The target is a DUF4926 domain-containing protein from Sphingobacteriia.

Target sequence: MDELVDKVVMVHPNLTQDPANRQGQTGSITNVVHENDEVFVRFDDNNIGLYSSDALFLLKPASLILESLRSAIYGIDYLDSKDIVGILDVYALQASGQIKEALKLAIRNETVRIASIVFVDDWIDRGYTDEQDRGQSPNIGR

Starting binder sequence: MSKKKEEFLKIFLKFYKKEAKKAKNKSDESKLKKLVLVAIAFVDGEIDVEKFKKKFNKFVKKSNQ

This is the structural model for those sequences.
Amino acid sequence: MDELVDKVVMVHPNLTQDPANRQGQTGSITNVVHENDEVFVRFDDNNIGLYSSDALFLLKPASLILESLRSAIYGIDYLDSKDIVGILDVYALQASGQIKEALKLAIRNETVRIASIVFVDDWIDRGYTDEQDRGQSPNIGR
Amino acid sequence: MSKKKEEFLKIFLKFYKKEAKKAKNKSDESKLKKLVLVAIAFVDGEIDVEKFKKKFNKFVKKSNQ
């Protein structure tokens, strides 16, 4: 079974062409056709949209969110308390299973977004698994 | 991630939010950033609870001055 199936994602809020018109909405992946770069997403109304993997966001593994925060504290002079609160709020929401809320919060602040979410295509390229939460050096987003 | 570590971070976040509202300058902000790093190190298992308590108590004493 594909590890992406059942993961909660958000359609990129600035997507210019989306026949399903779901920009900024969250849904769950139901199927992935890797050879065609096709990701099928079911939304709350049970309608399905079709997206390329670079049109979708998902949360980083929890350990990588904390590593991103550590790296940001060392590397970003302009990092302020709102950024830190936002990243920790996203982490806390993810930890409590509120994945849709975490994604919606994460996109409100660019620093929080970079620290806490990735494009689905980046997730595929890096080969993230549950085991990667336990020691993977973080990729601090794009 | 263990549930105990996640519960710790929720409690720490409540404390951090309150202290961040009190911060008046970059020195205050730098001290808060260092405390966040200490909290992460504790969650990651790099320091034990006693070392965390020592650093946390040091922060609290300085904040009350």

Every structure here is predicted, and every effect on binding is computed from those models rather than measured.

The first variant is V36→A, in helix 2 of the binder, where valine rests against the target's L69, I73 and I84. Relative to the starting design, the mutation makes the predicted interaction much stronger, and it is carried forward. Alanine only grazes target I73 and I84, but binder E29 now hydrogen-bonds to target S81 and binder M1 reaches target A95, while binder L13 leaves target D89. The smaller side chain probably lets the helix settle into a better position.

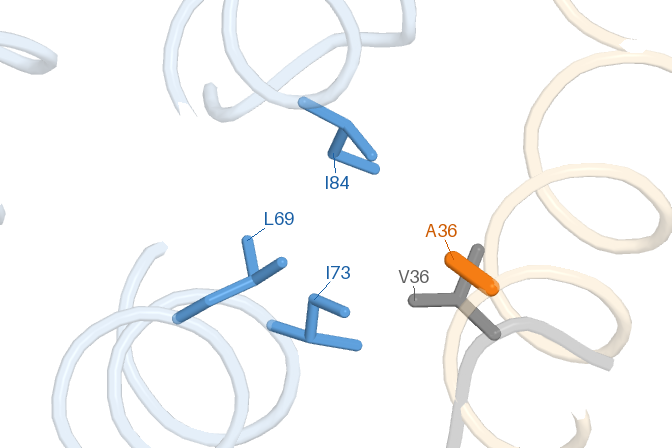
V36→A beside target L69, I73 and I84, with the old side chain in gray, the new one in orange and target residues in blue. Dashes in these pictures mark polar contacts in a single prediction; a bond that most other predictions lack is treated as absent in the text.

The next variant combines M1→I at the binder's N-terminus, E6→Y in helix 1 and E29→L in helix 2. On the target, M1 touches Y91 and A95, E6 touches A95, and E29 lies against D80 while hydrogen-bonding to the side chain and backbone of S81. The variant is predicted to lose a great deal of affinity. Isoleucine keeps methionine's partners and tyrosine adds target A92 and S96, but leucine hardly reaches target S81, and binder L32 loses it too. The missing hydrogen bonds are a plausible cause, though the three mutations are not separated here.

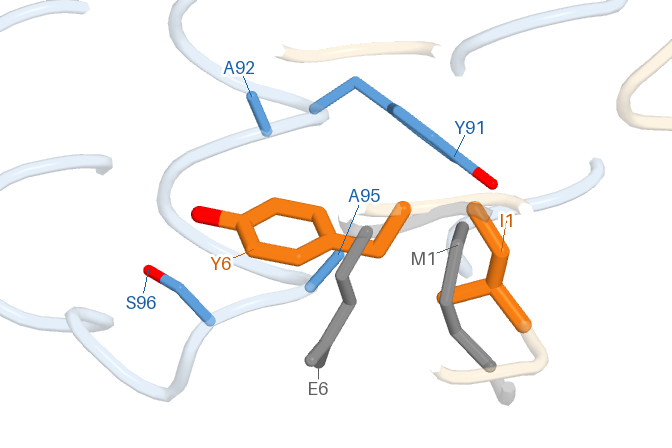
E6→Y and M1→I with target Y91, A92, A95 and S96.

Y16→E replaces a helix 1 tyrosine that lies on the target's I84 and V85. Taken on its own, the mutation appears to strongly disfavor binding in the model. No reliable placement of the binder emerges, so there are no new contacts to read. A likely reason is that a charged carboxylate is a poor substitute for a ring over two hydrophobic side chains.

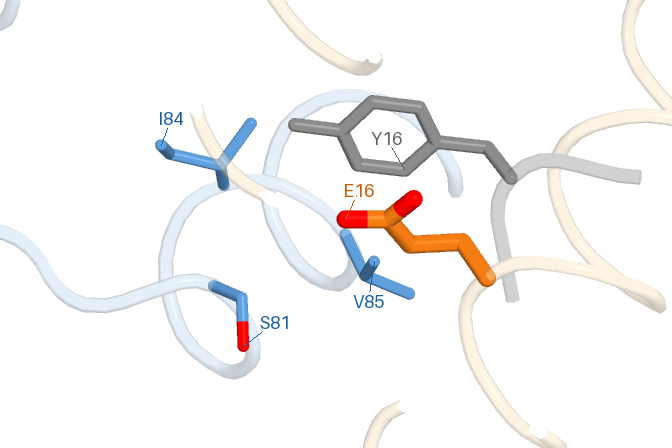
Y16→E with target S81, I84 and V85.

L9→K changes a helix 1 leucine that sits against target Y91. The computed binding call is a loss. Lysine only brushes Y91, and binder M1 comes away from target Y91 and A95, although binder Y16 picks up target L88. This end of the interface seems to depend on nonpolar packing that a flexible, charged side chain supplies poorly.

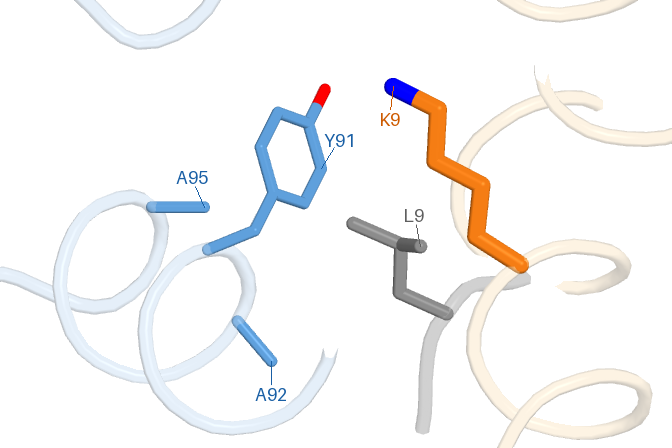
L9→K with target Y91, A92 and A95.

K17→H alters a helix 1 lysine that touches target V85 and forms a salt bridge with target D89. It yields a binder expected to grip about as firmly as the best design so far, and it is not kept. Histidine stays on V85 and hydrogen-bonds to D89. Binder Y16 and A20 gain target S81, while binder M1 and L37 lose target A95 and R70, respectively. A hydrogen bond can apparently stand in for the salt bridge.

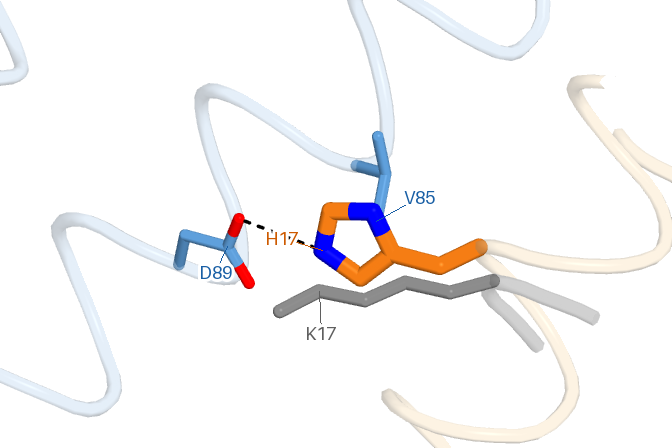
K17→H with target V85 and D89.

Y16→Q puts a neutral amide in place of the binder ring that covers target I84 and V85. Relative to the best design so far, it makes the predicted interaction much weaker. The model again fails to settle on a trustworthy complex. Since glutamine fares as badly as glutamate, losing the large hydrophobic ring probably matters more than adding a charge.

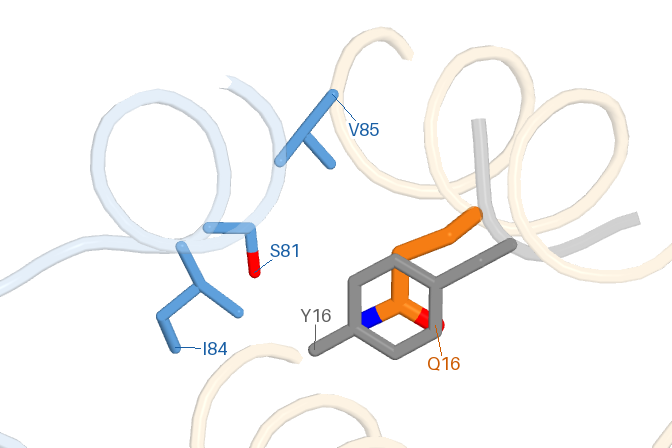
Y16→Q with target S81, I84 and V85.

D44→R reverses the charge of a helix 2 aspartate that forms a salt bridge with target R70. The variant is predicted to gain affinity, and the mutation joins V36→A in the best design so far. Arginine lies along target E67, pairs with its charge and hydrogen-bonds to the backbone of target S63, despite being near the positive R70. The gain may come from these new bonds, from removing a negative charge near E67, or from a larger side chain covering more surface.

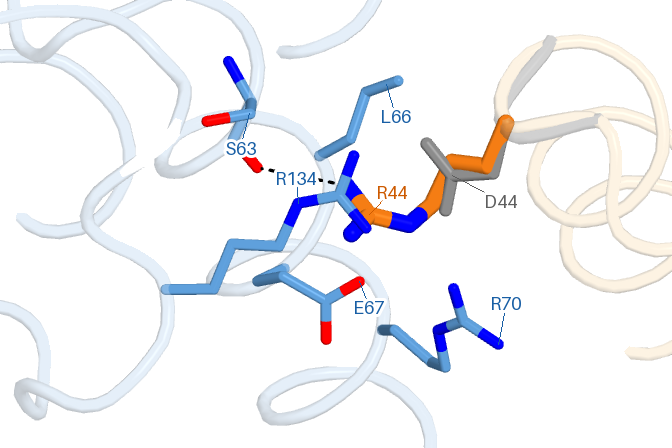
D44→R with target S63, L66, E67, R70 and R134.

E29→Y replaces the helix 2 glutamate that hydrogen-bonds to the side chain and backbone of target S81. By itself, the mutation appears highly unfavorable to modelled binding. Tyrosine makes only glancing contact with S81, and the hydrogen bonds are gone. A carboxylate can accept bonds from a serine hydroxyl and a backbone amide together, an arrangement the bulky ring presumably cannot reproduce.

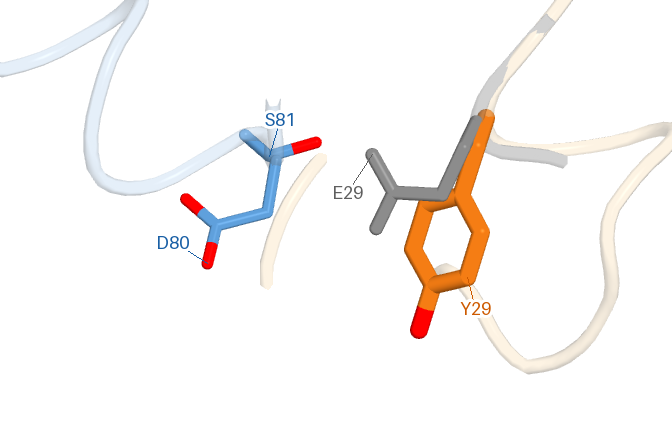
E29→Y with target D80 and S81.

Y16→F, V43→L and K53→T come together, one in each binder helix. Y16 rests on target I84 and V85, V43 on target L66 and Y91, and K53 has no lasting contact with the target. The computed call for the set is a gain, and all three are carried forward. Phenylalanine and leucine keep the same partners, threonine stays off the interface, and binder A36 now sits against target I84. Snugger hydrophobic packing may be responsible, but no single mutation can be credited. The tyrosine hydroxyl does look dispensable.

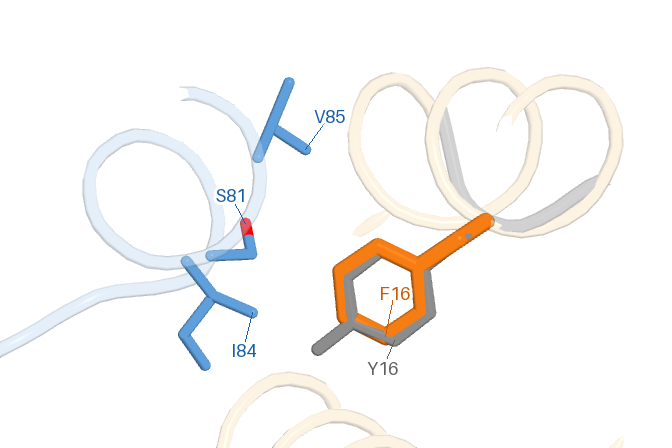
Y16→F with target S81, I84 and V85.

Another variant joins A20→P in helix 1 with E29→M and K33→R in helix 2. A20 skims target S81 and V85, E29 touches target D80 and bonds to S81, and K33 lies across target I73 and L79, hydrogen-bonding to the L79 backbone. The resulting binder is predicted to grip far less firmly than the best design so far. Arginine bonds to the backbones of target I73, I76, D77 and L79, but methionine retains only D80 and proline scarcely meets S81. Binder F12 and L13 gain contacts, while binder F16 loses target I84 and binder E46 loses its salt bridge to target R70. Both the lost S81 bonds and proline's tendency to disrupt helices could contribute.

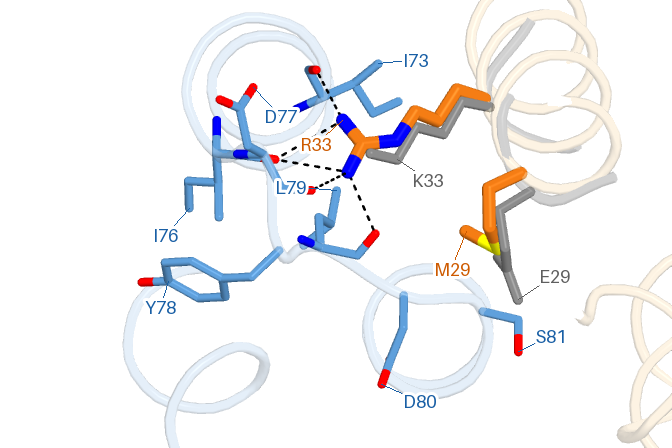
K33→R and E29→M with target I73 and the stretch from I76 to S81.

L13→K changes a helix 1 leucine in contact with target L88. Compared with the best design so far, the modelled interaction is weaker. Lysine trades L88 for a salt bridge with target D89, and binder E29 slips off target D80. The new charge pair, which must compete with water, probably does not repay the lost hydrophobic contact.

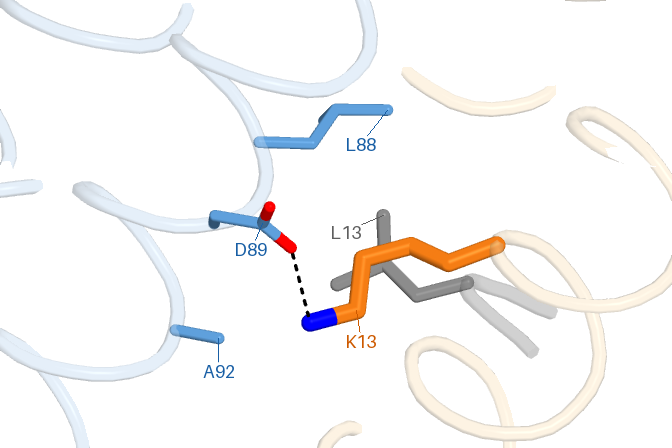
L13→K with target L88, D89 and A92.

R44→L removes the helix 2 arginine that bonds to target E67 and the S63 backbone while sitting near target R70. The variant is expected to keep roughly the affinity of the best design so far, and arginine stays. Leucine nestles against target S63 and L66. Nonpolar contact and relief from like-charge repulsion may offset the lost bonds, which suggests that the earlier gain at this position did not require a salt bridge.

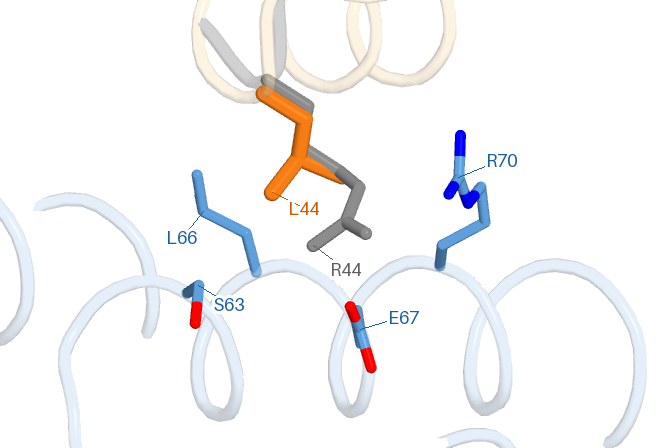
R44→L with target S63, L66, E67 and R70.

L9→A in helix 1 is combined with E29→R and K33→R in helix 2. Beforehand, L9 touches target Y91 and A92, E29 holds target D80 and S81, and K33 engages target I73 and L79. Taken together, the mutations appear to weigh heavily against predicted binding. Alanine keeps leucine's partners and R33 again bonds along the target backbone, but R29 finds no stable partner. Binder M1 and A36 also lose target A95 and I84, respectively. Replacing E29 is the leading suspect, though the effects of the other two mutations remain unresolved.

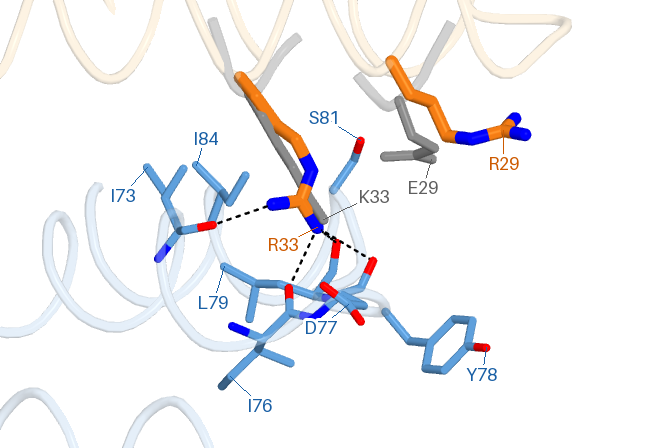
K33→R and E29→R with target I73, I76 to L79, S81 and I84.

E29→K reverses the charge of the binder glutamate that touches target D80 and hydrogen-bonds to target S81, with nothing else changed. The predicted binding call is a large loss. The complex is too uncertain for contacts to be assigned. Lysine might seem a good match for the acidic D80, but its side chain cannot accept hydrogen bonds. Accepting them from S81 looks like the role that every replacement tried here fails to fill.

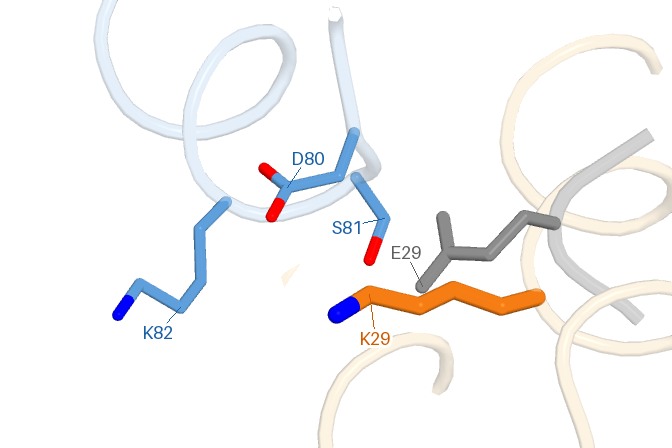
E29→K, with the variant laid onto the earlier design's pose, beside target D80, S81 and K82.

E46→Q neutralizes a glutamate in the loop after binder helix 2, where it forms a salt bridge with target R70. This binder is modelled to hold the target about as firmly as the best design so far, and the mutation is not adopted. Glutamine makes no persistent contact with the target. The salt bridge seems to add little, perhaps because it lies on a loop open to solvent.

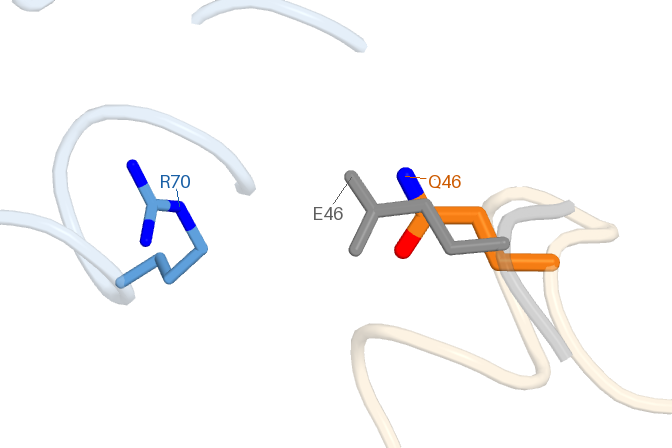
E46→Q with target R70.

A36→W places a large ring system where a helix 2 alanine meets target I84. Against the best design so far, it makes the predicted interaction far weaker. No dependable binding arrangement is found. Along with the advantage of alanine over valine, this suggests that the helix passes too close to the target here to accommodate bulk.

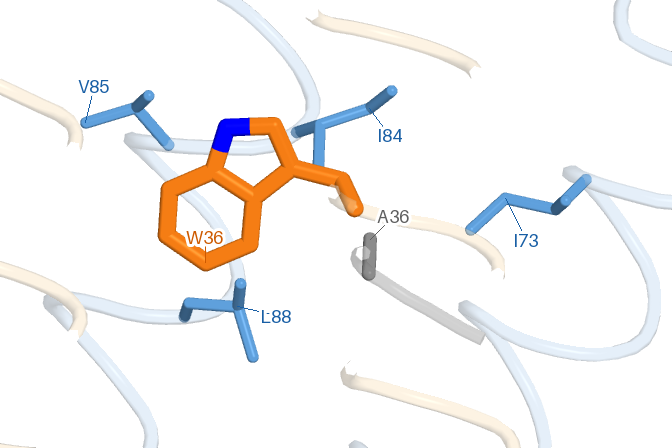
A36→W with target I73, I84, V85 and L88.

F16→L exchanges the helix 1 ring on target I84 and V85 for a smaller hydrophobic side chain. The variant is predicted to lose affinity. Leucine keeps V85 but not I84, and binder A36 loses I84 as well. The setback is milder than those from polar replacements of tyrosine, so hydrophobicity probably does part of the job and the reach of a ring does the rest.

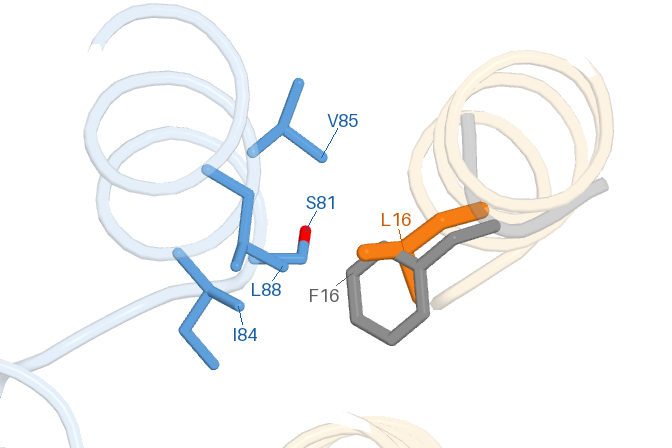
F16→L with target S81, I84, V85 and L88.

A20→H enlarges a helix 1 alanine that only just reaches target S81 and V85. On its own, the mutation appears binding-neutral in the model, and alanine is retained. Histidine hydrogen-bonds to S81 and leans on target S81, K82 and V85. The added contacts do not explain why there is no gain.

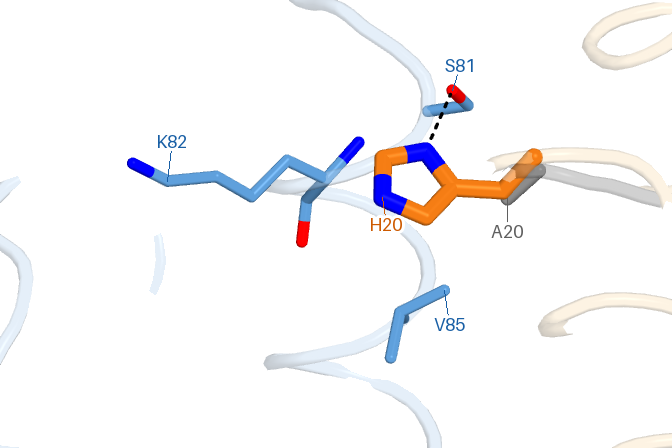
A20→H with target S81, K82 and V85.

L37→T shortens a helix 2 leucine that spans target R70, I73 and Y74. The computed binding call is essentially no change, and leucine stays. Threonine touches only I73, and binder M1 loses target A95. The contacts alone would suggest a loss, so this packing may contribute less than it appears to.

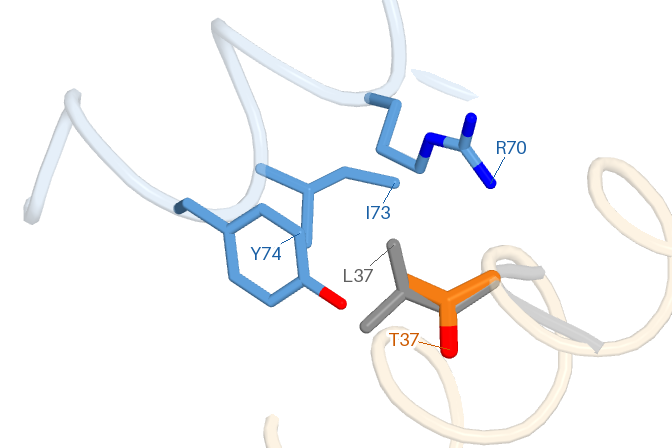
L37→T with target R70, I73 and Y74.

The best design overall carries Y16→F, V36→A, V43→L, D44→R and K53→T. It is predicted to bind much better than the starting design, and its interface is modelled with confidence.

Final binder sequence: MSKKKEEFLKIFLKFFKKEAKKAKNKSDESKLKKLALVAIAFLRGEIDVEKFTKKFNKFVKKSNQ

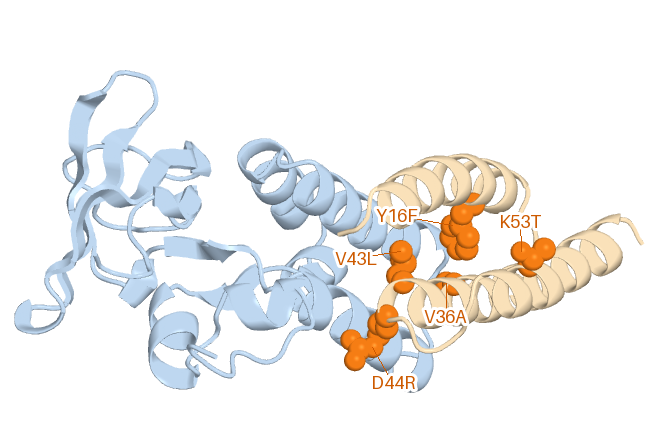
The whole final complex, with the target in pale blue, the binder in pale orange and the side chains that differ from the start as orange spheres.

The predictions favor a binder that lays two helices closely over the target's hydrophobic helical surface, with a polar anchor at target S81. That anchor is glutamate at binder position 29, bonded to both the serine's side chain and its backbone, and every variant that replaces it fares much worse. Position 36 is best kept small, with alanine against target I84. Position 16 favors an aromatic ring across target I84 and V85. Leucines at 9 and 13 suit target Y91 and L88 better than lysines do.

The remaining hydrophobic contact includes binder I40 and L43 around target L66, and binder K33 along target I73 and L79, although no variant isolates their contributions. At binder position 44, arginine is favored over aspartate, and leucine serves about as well as arginine. Positions 17, 20, 37 and 46 each tolerate an alternative with little change in predicted binding.

The models argue against bulk at binder position 36, a polar or smaller side chain at 16, lysine at 9 or 13, and giving up the glutamate at 29. They also caution against choosing a mutation just because it adds a hydrogen bond or salt bridge, especially when it costs hydrophobic packing or the hold on target S81.